Substitutions in a minibinder against a CheY-like response regulator

The starting design was a 94-residue minibinder that rested three helices against its target, a Pleurocapsales response regulator containing a CheY-like receiver domain and a GGDEF domain. The target sequence shown may cover just one domain.

Starting design: MTVEEFFEELYEEIEKKINEFIEETKGWSEGEVFFAMKILKQKIHEKYVDKHVRVTRAEFPDIEMTEEELKYQHKKSVAQLAFRMYERKLARLN

Target: MQLLKMIDGSERQCELSQIYKPLILIVDNDCDNLFFASCVIKSLGMRYLATDNGEECLRLVYELLPDLILLDIVMPKINGLEIIVTIRQTENISHIPIIAVTGLTRPEDIAKIIEGGCDDYLVKPYLIEDLEEKIHRYLKYY

Here is the predicted structure of the unmutated complex.
Amino acid sequence: MQLLKMIDGSERQCELSQIYKPLILIVDNDCDNLFFASCVIKSLGMRYLATDNGEECLRLVYELLPDLILLDIVMPKINGLEIIVTIRQTENISHIPIIAVTGLTRPEDIAKIIEGGCDDYLVKPYLIEDLEEKIHRYLKYY
Amino acid sequence: MTVEEFFEELYEEIEKKINEFIEETKGWSEGEVFFAMKILKQKIHEKYVDKHVRVTRAEFPDIEMTEEELKYQHKKSVAQLAFRMYERKLARLN
């Protein structure tokens, strides 16, 4: 990691050392789910941001271009499928991987999630290994 | 030039532009700032993207990324650096 040996100035050095790490946006309003996902993401050497607000989610996706979005479909007051559709219809962010998180197990419910435009899904409760496998599947590293 | 040296140059340019942006947008609405920031990031991207691709291919000639993939990595870097700098500098003002 040659960027880590760089410049005096703690803020510049910190930001430059992190630019190579993937950024994952977690959209979930449950503290336990957030904590669990964040721990997995950090253990993989990656960064995350979290939000429980649909408008903030779309703003962050557009402004930061995260490498992957982990989106809870069943949040109260937030239509996760509408968020997916909006992202897919927006040229500069339409290709960002979206993994939907759901408590729904019926095939017709899962089909709706996939038809909404997500790339993959995780059924709650999920294991550390399940999340790790999905993240690795959709993030390339160099 | 190395990729590391390129990012040092890019960081300095983004910081200069963000400082100017904060001064120029004092008193603007959130919508106006959002739209102006979008334009600023696009201008920085356009100015530096070809250099980023060229420097990366020179340092890593065996890299398995297309030109379009490299250009997208550049766009992500600009967006993330600009966002973090803007938030940090704005927090100091408040």

Helix 1 lay along target Arg12, Glu15, Leu16, Ile19 and Tyr20, while helix 2 met target Tyr62 and Glu63. Helix 3 ran from target Leu65 and Asp67, past target Leu64 and Ile19, to salt bridges with target Glu11 and Glu15. Below, residues belong to the binder unless identified as the target's. All structures and binding effects were computed, not measured, and may be mistaken.

1. E12Q scored below the starting design. Glu12, on helix 1, had formed a salt bridge with target Arg12, and the glutamine variant could not be placed reliably on the target. Since glutamine is similar in size but neutral, the negative charge probably mattered.

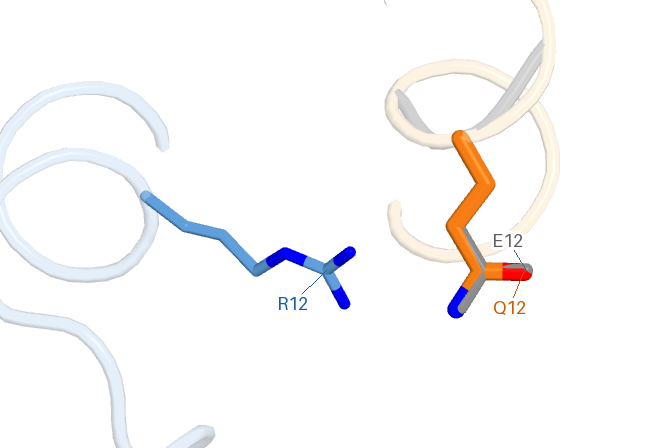
E12Q beside target Arg12, with the variant laid onto the earlier design's pose (old side chain gray, new one orange, target residues blue). Each close-up shows one of several predicted models, with close polar atoms joined by dashes; the description keeps to bonds found in a majority of the models.

2. F7L was predicted to be advantageous and gave the new working design. On helix 1, Phe7 had lain against target Ile19 and Tyr20, whereas Leu7 touched target Leu16 and Tyr20. His52 and Gln73 also reached target Tyr20 and Glu8 met target Arg12, although Ser77 drew back from target Ile19. The smaller, more flexible leucine may have let the surrounding residues settle closer.

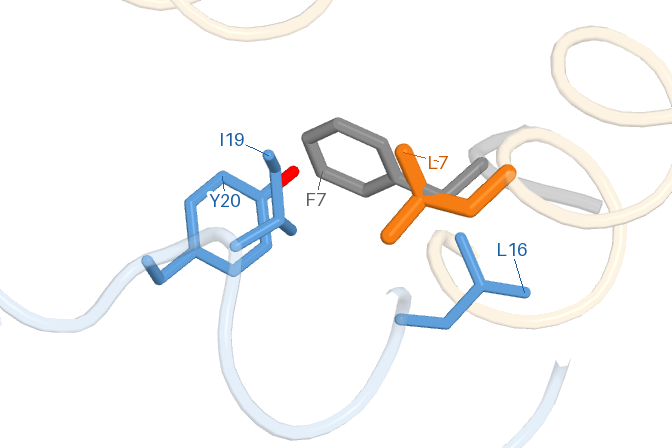
F7L with target Leu16, Ile19 and Tyr20.

3. Together, E15D and K76Q scored below the working design. Binder Glu15 had only grazed target Arg12, and Asp15 held no lasting contact. On helix 3, Gln76 stayed against target Leu65 and hydrogen-bonded to its backbone, but the salt bridge to target Asp67 became a hydrogen bond. His52 and Gln73 also left target Tyr20. The lost charge was a plausible cause, though it was not tested alone.

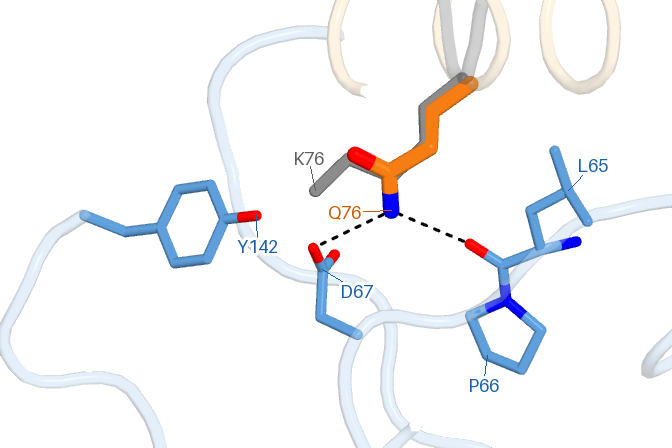
K76Q with target Leu65, Pro66, Asp67 and Tyr142.

4. H52W with F83V was predicted to be severely damaging. His52, on helix 2, had hydrogen-bonded to target Tyr20, and Phe83, on helix 3, had covered target Leu60, Glu63 and Leu64. No dependable model of the complex emerged. Tryptophan may have crowded the first site, or valine may have underfilled the second.

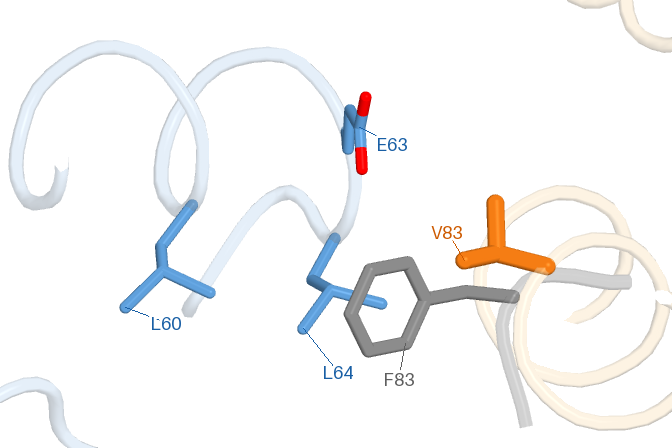
F83V with target Leu60, Glu63 and Leu64.

5. The variant carrying Y11F and F34L scored far below the working design. Tyr11 had rested on target Arg12 and Leu16 and hydrogen-bonded to target Glu15, while Phe34, on helix 2, had spanned target Arg59, Tyr62 and Glu63. The substitutions removed a hydroxyl and a broad aromatic face. Either loss could have mattered, and the variant's placement was too uncertain to tell.

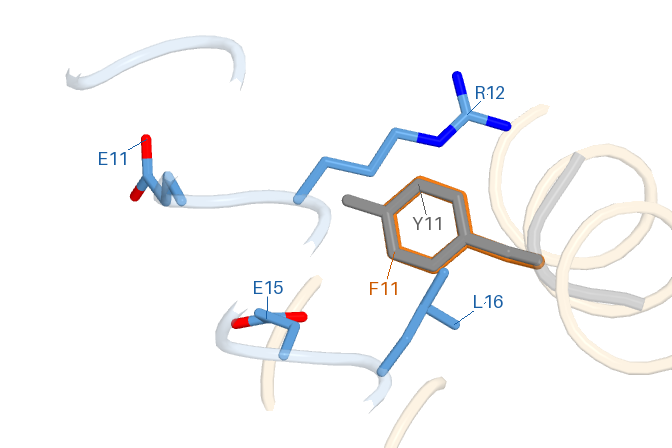
Y11F with target Glu11, Arg12, Glu15 and Leu16.

6. M65E and K76R were jointly predicted to be very damaging. Met65, in a loop, had touched target Tyr142, and Lys76 had lain across target Leu65 to pair with target Asp67. The new contacts could not be established. Glutamate put a charge in place of a nonpolar contact, while arginine kept the positive charge in a bulkier group that may have fitted poorly.

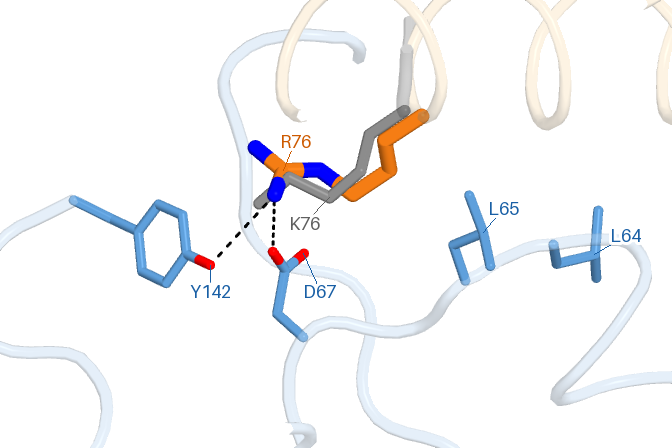
K76R with target Leu64, Leu65, Asp67 and Tyr142.

7. H52Y plus F83Y scored below the working design. Tyr52 did not keep the histidine's hydrogen bond to target Tyr20, and Val3 and Gln73 lost that residue too. Tyr83 retained target Leu64 but gave up target Leu60 and Glu63. Both sites thinned, so neither substitution could be singled out.

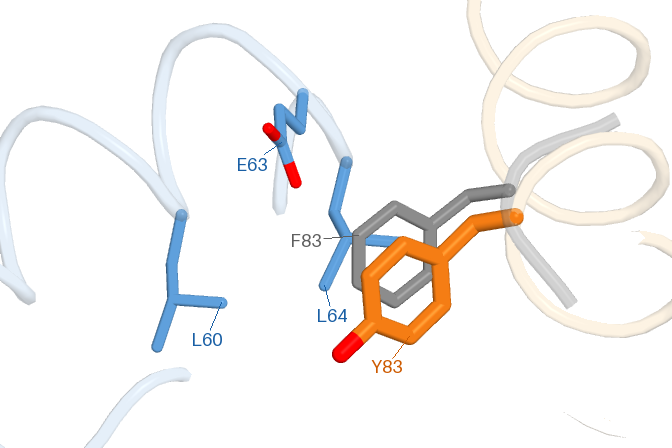
F83Y with target Leu60, Glu63 and Leu64.

8. With K76H and R88K, the variant scored far below the working design. Both positions had anchored helix 3 through salt bridges, Lys76 to target Asp67 and Arg88 to target Glu11 and Glu15, and no convincing arrangement was found afterward. Histidine is short and mostly neutral, and lysine spans two carboxylates less readily than arginine, so either anchor may have suffered.

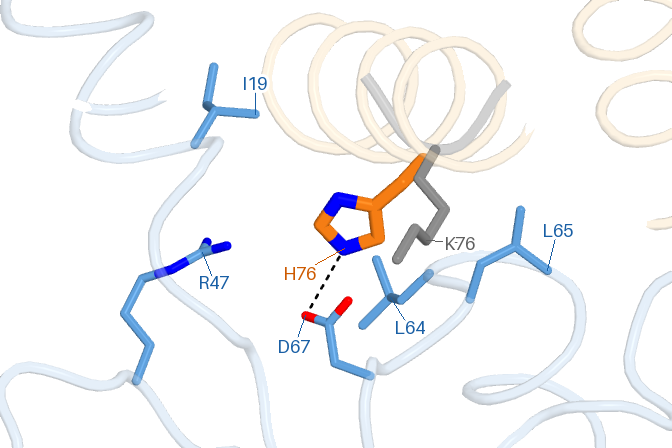
K76H with target Ile19, Arg47, Leu64, Leu65 and Asp67.

9. K38A with S77V was predicted to be strongly advantageous, and both were carried forward. Ser77, on helix 3, had only brushed target Ile19 and Tyr20, but Val77 nestled against both. On helix 2, Ala38 gave up the lysine's hydrogen bond and packing with target Tyr62. Elsewhere, Tyr11 lost its hydrogen bond to target Glu15. Matching valine to a nonpolar patch seemed the likeliest benefit, although the two substitutions were not separated.

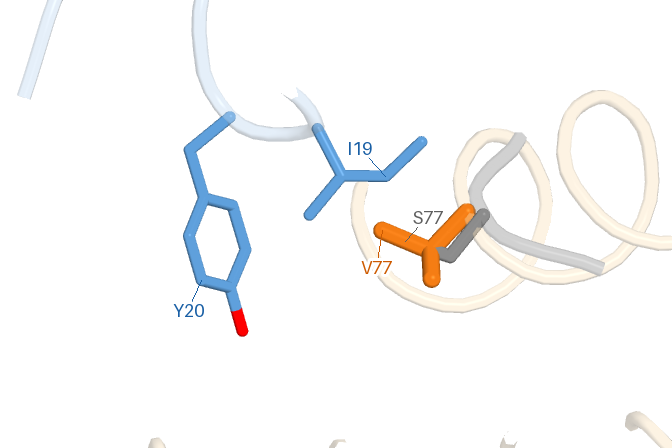
S77V with target Ile19 and Tyr20.

10. The pair L7V and E69Q scored far below the new working design. Val7 scarcely reached target Leu16 and Tyr20, where leucine had sat, and Glu8 lost its salt bridge to target Arg12. On helix 3, neutral Gln69 dropped the glutamate's salt bridge to target Lys140. Shorter reach, lost charge or both could explain the result.

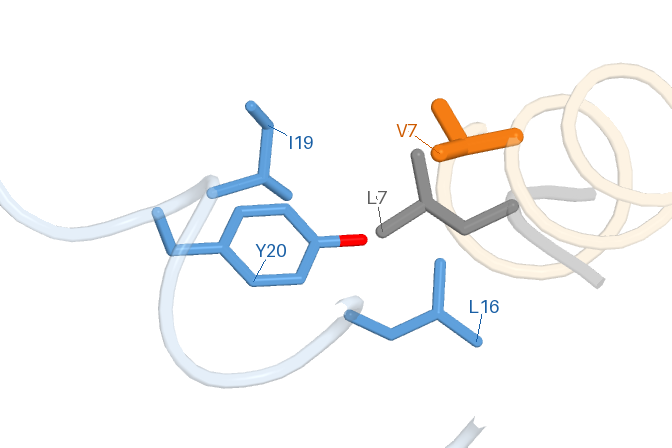
L7V with target Leu16, Ile19 and Tyr20.

11. Combining L7F with Y72H was predicted to be highly damaging. Leu7 had fitted against target Leu16 and Tyr20, and Tyr72, on helix 3, had both touched and hydrogen-bonded to target His95. The variant had no trustworthy position on the target. Its outcome agreed with the preference for leucine in variant 2, though the smaller ring at position 72 may have contributed.

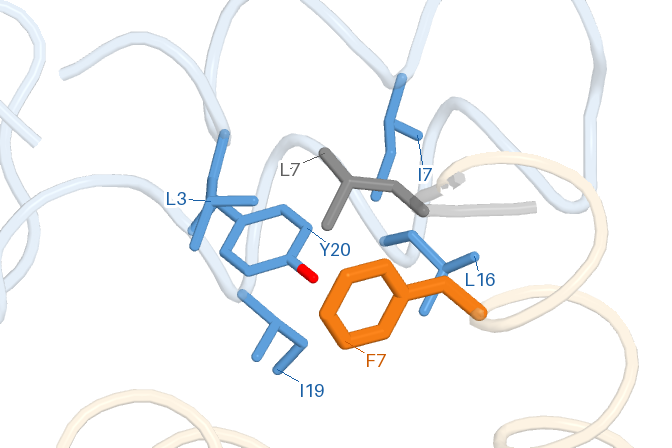
L7F with target Leu3, Ile7, Leu16, Ile19 and Tyr20.

12. E8A and R84M together scored above the working design and were both kept. Ala8 lost the glutamate's salt bridge to target Arg12. On helix 3, Met84 lost the arginine's salt bridge to target Glu15 and only skimmed target Ile19 and Arg47. Tyr11 regained its hydrogen bond to target Glu15, but the contacts did not readily explain the gain.

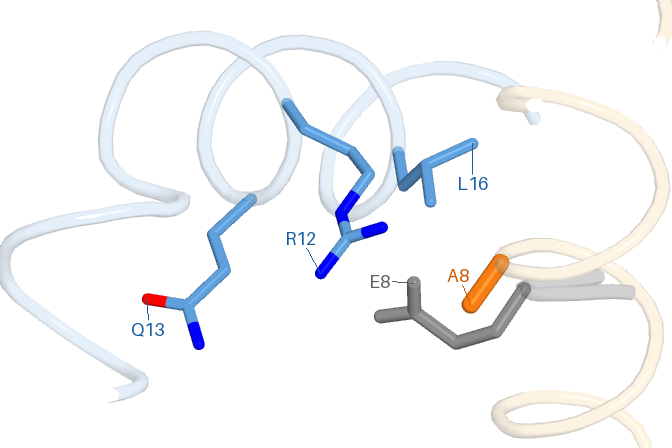
E8A with target Arg12, Gln13 and Leu16.

13. E12D was predicted to be tolerated, scoring about level with the working design, and was not adopted. The shorter aspartate still formed the salt bridge to target Arg12. Taken with variant 1, this suggested that charge mattered more than length here.

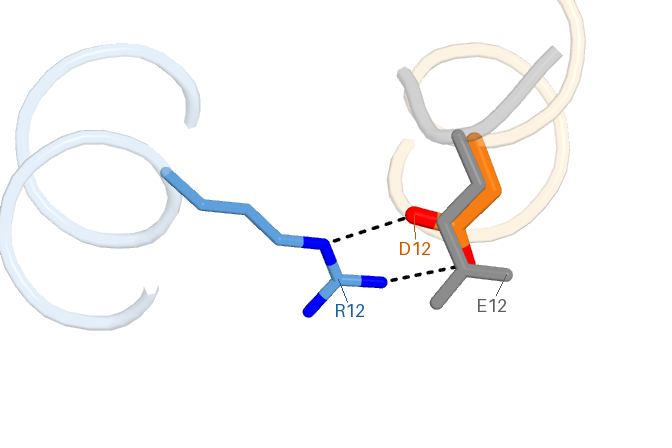
E12D with target Arg12.

14. D50E with H52F scored far below the working design. Position 50, on helix 2, had no persistent target contact with either acid. Phe52 could not make the histidine's hydrogen bond to target Tyr20, and Val3 and Gln73 also came away from that ring. This pointed toward position 52, without excluding an indirect effect of Glu50.

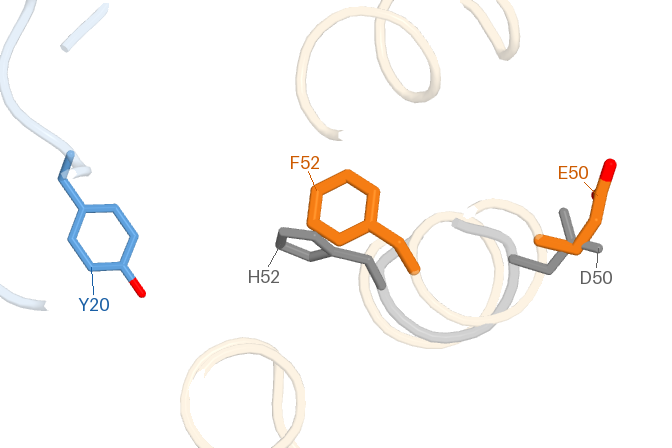
H52F and D50E with target Tyr20.

15. A8E scored about the same as the working design, which kept its alanine. Where Ala8 had made only glancing contact, Glu8 lay against target Arg12 and Leu16 and restored the salt bridge to the arginine. Because undoing E8A changed so little, the gain in variant 12 probably came from R84M.

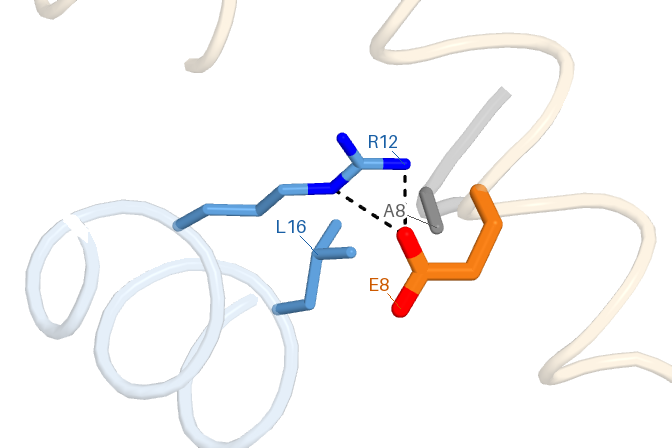
A8E with target Arg12 and Leu16.

16. On its own, Y11F was predicted to be damaging. Phe11 kept target Leu16 but lost the tyrosine's contacts with target Arg12 and Glu15, including the hydrogen bond. The salt bridges from Glu12 to target Arg12 and from Arg92 to target Glu11 also disappeared. The hydroxyl may have helped seat the ring among charged neighbors, since variant 9 had done well without that particular hydrogen bond.

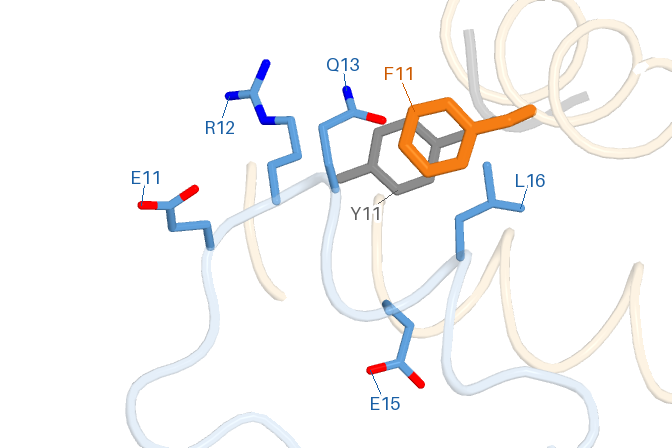
Y11F with target Glu11, Arg12, Gln13, Glu15 and Leu16.

17. A8E combined with E12D scored above the working design and replaced it. Glu8 added a salt bridge and a backbone hydrogen bond to target Arg12, while Asp12 preserved the existing bridge. Lys41 gained a salt bridge to target Glu63 and Met84 reached target Leu64, although Tyr11 left target Glu15. Neither substitution had helped alone, so the shorter acid may have let both carboxylates share the arginine more comfortably.

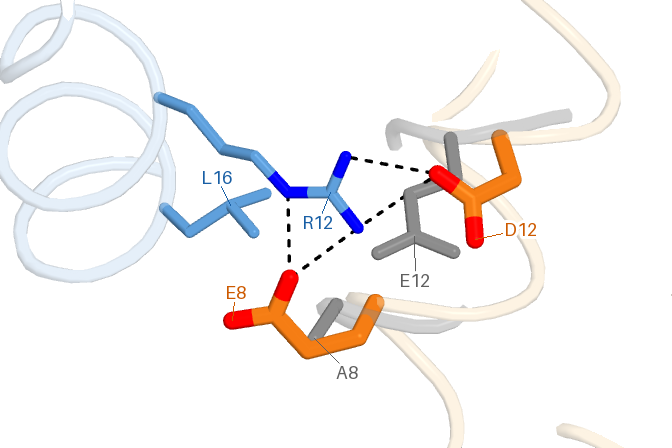
A8E and E12D with target Arg12 and Leu16.

18. H52Y and F83Y, made in this newer background, were predicted to be damaging. Tyr83 held target Leu60 and Leu64 but lost target Glu63, as did the salt bridge from Lys41. As in variant 7, positions 3, 52 and 73 all parted from target Tyr20, suggesting that a larger ring at position 52 disturbed this cluster.

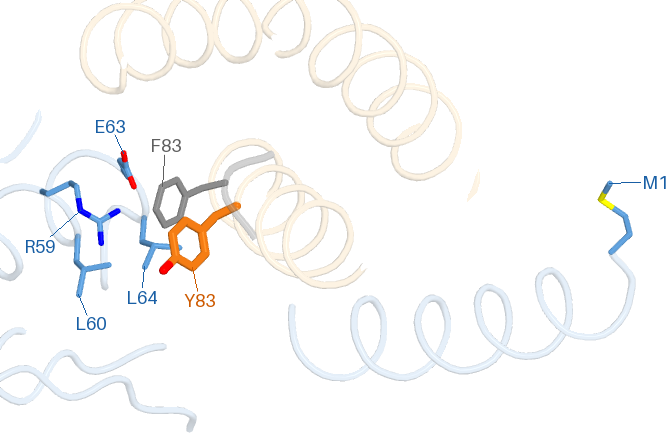
F83Y with target Met1, Arg59, Leu60, Glu63 and Leu64.

19. A79N with F83W scored below the working design. On helix 3, Asn79 hydrogen-bonded to the backbone of target Glu63, which alanine had hardly touched. Trp83 kept the phenylalanine's partners, reached target Leu49 and hydrogen-bonded to target Glu63. However, Lys41 lost its salt bridge to that glutamate, and Leu81 left target Glu15 and Leu16. The added bulk may have shifted the helix at its neighbors' expense.

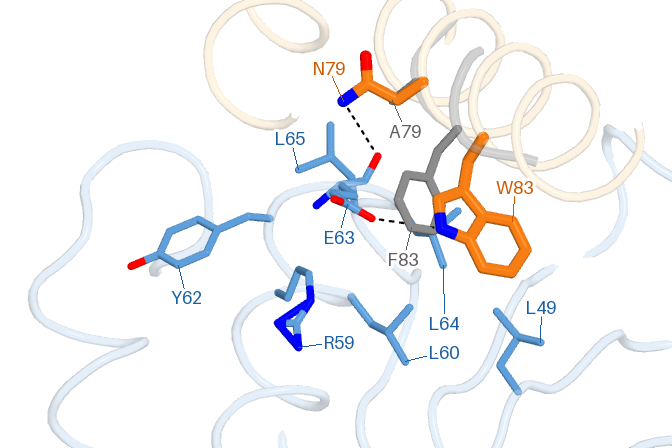
F83W and A79N with target Leu49, Arg59, Leu60, Tyr62, Glu63, Leu64 and Leu65.

The best design overall was variant 17, which carried F7L, E12D, K38A, S77V and R84M, with position 8 back at its original glutamate. It scored far above the starting design, and its interface was predicted with confidence.

Final design: MTVEEFLEELYDEIEKKINEFIEETKGWSEGEVFFAMAILKQKIHEKYVDKHVRVTRAEFPDIEMTEEELKYQHKKVVAQLAFMMYERKLARLN

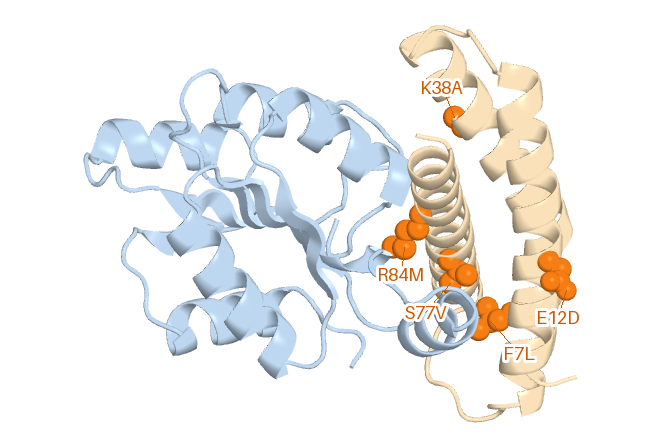
The whole final complex, with the target pale blue, the binder pale orange and the side chains that differ from the start as orange spheres.

Around target Leu16, Ile19 and Tyr20, the predictions favored moderately sized aliphatic side chains, leucine at binder position 7 and valine at 77, with His52 hydrogen-bonding to the tyrosine. Near target Arg12 they favored tyrosine at 11 and a pair of acids, Glu8 and Asp12. On helix 3, the best designs held Phe83 over target Leu60 and Leu64, had methionine instead of arginine at 84, and kept Lys76 facing target Asp67 and Arg88 facing target Glu11 and Glu15.

The clearest things to avoid were phenylalanine at 7 or 11 and a neutral amide at 12. Variants that replaced His52, Lys76 or Phe83 also consistently scored lower, although each carried a second substitution. Extra contacts at one site did not guarantee better predicted binding, and the favored side chains appeared to be those that fitted well alongside their neighbors.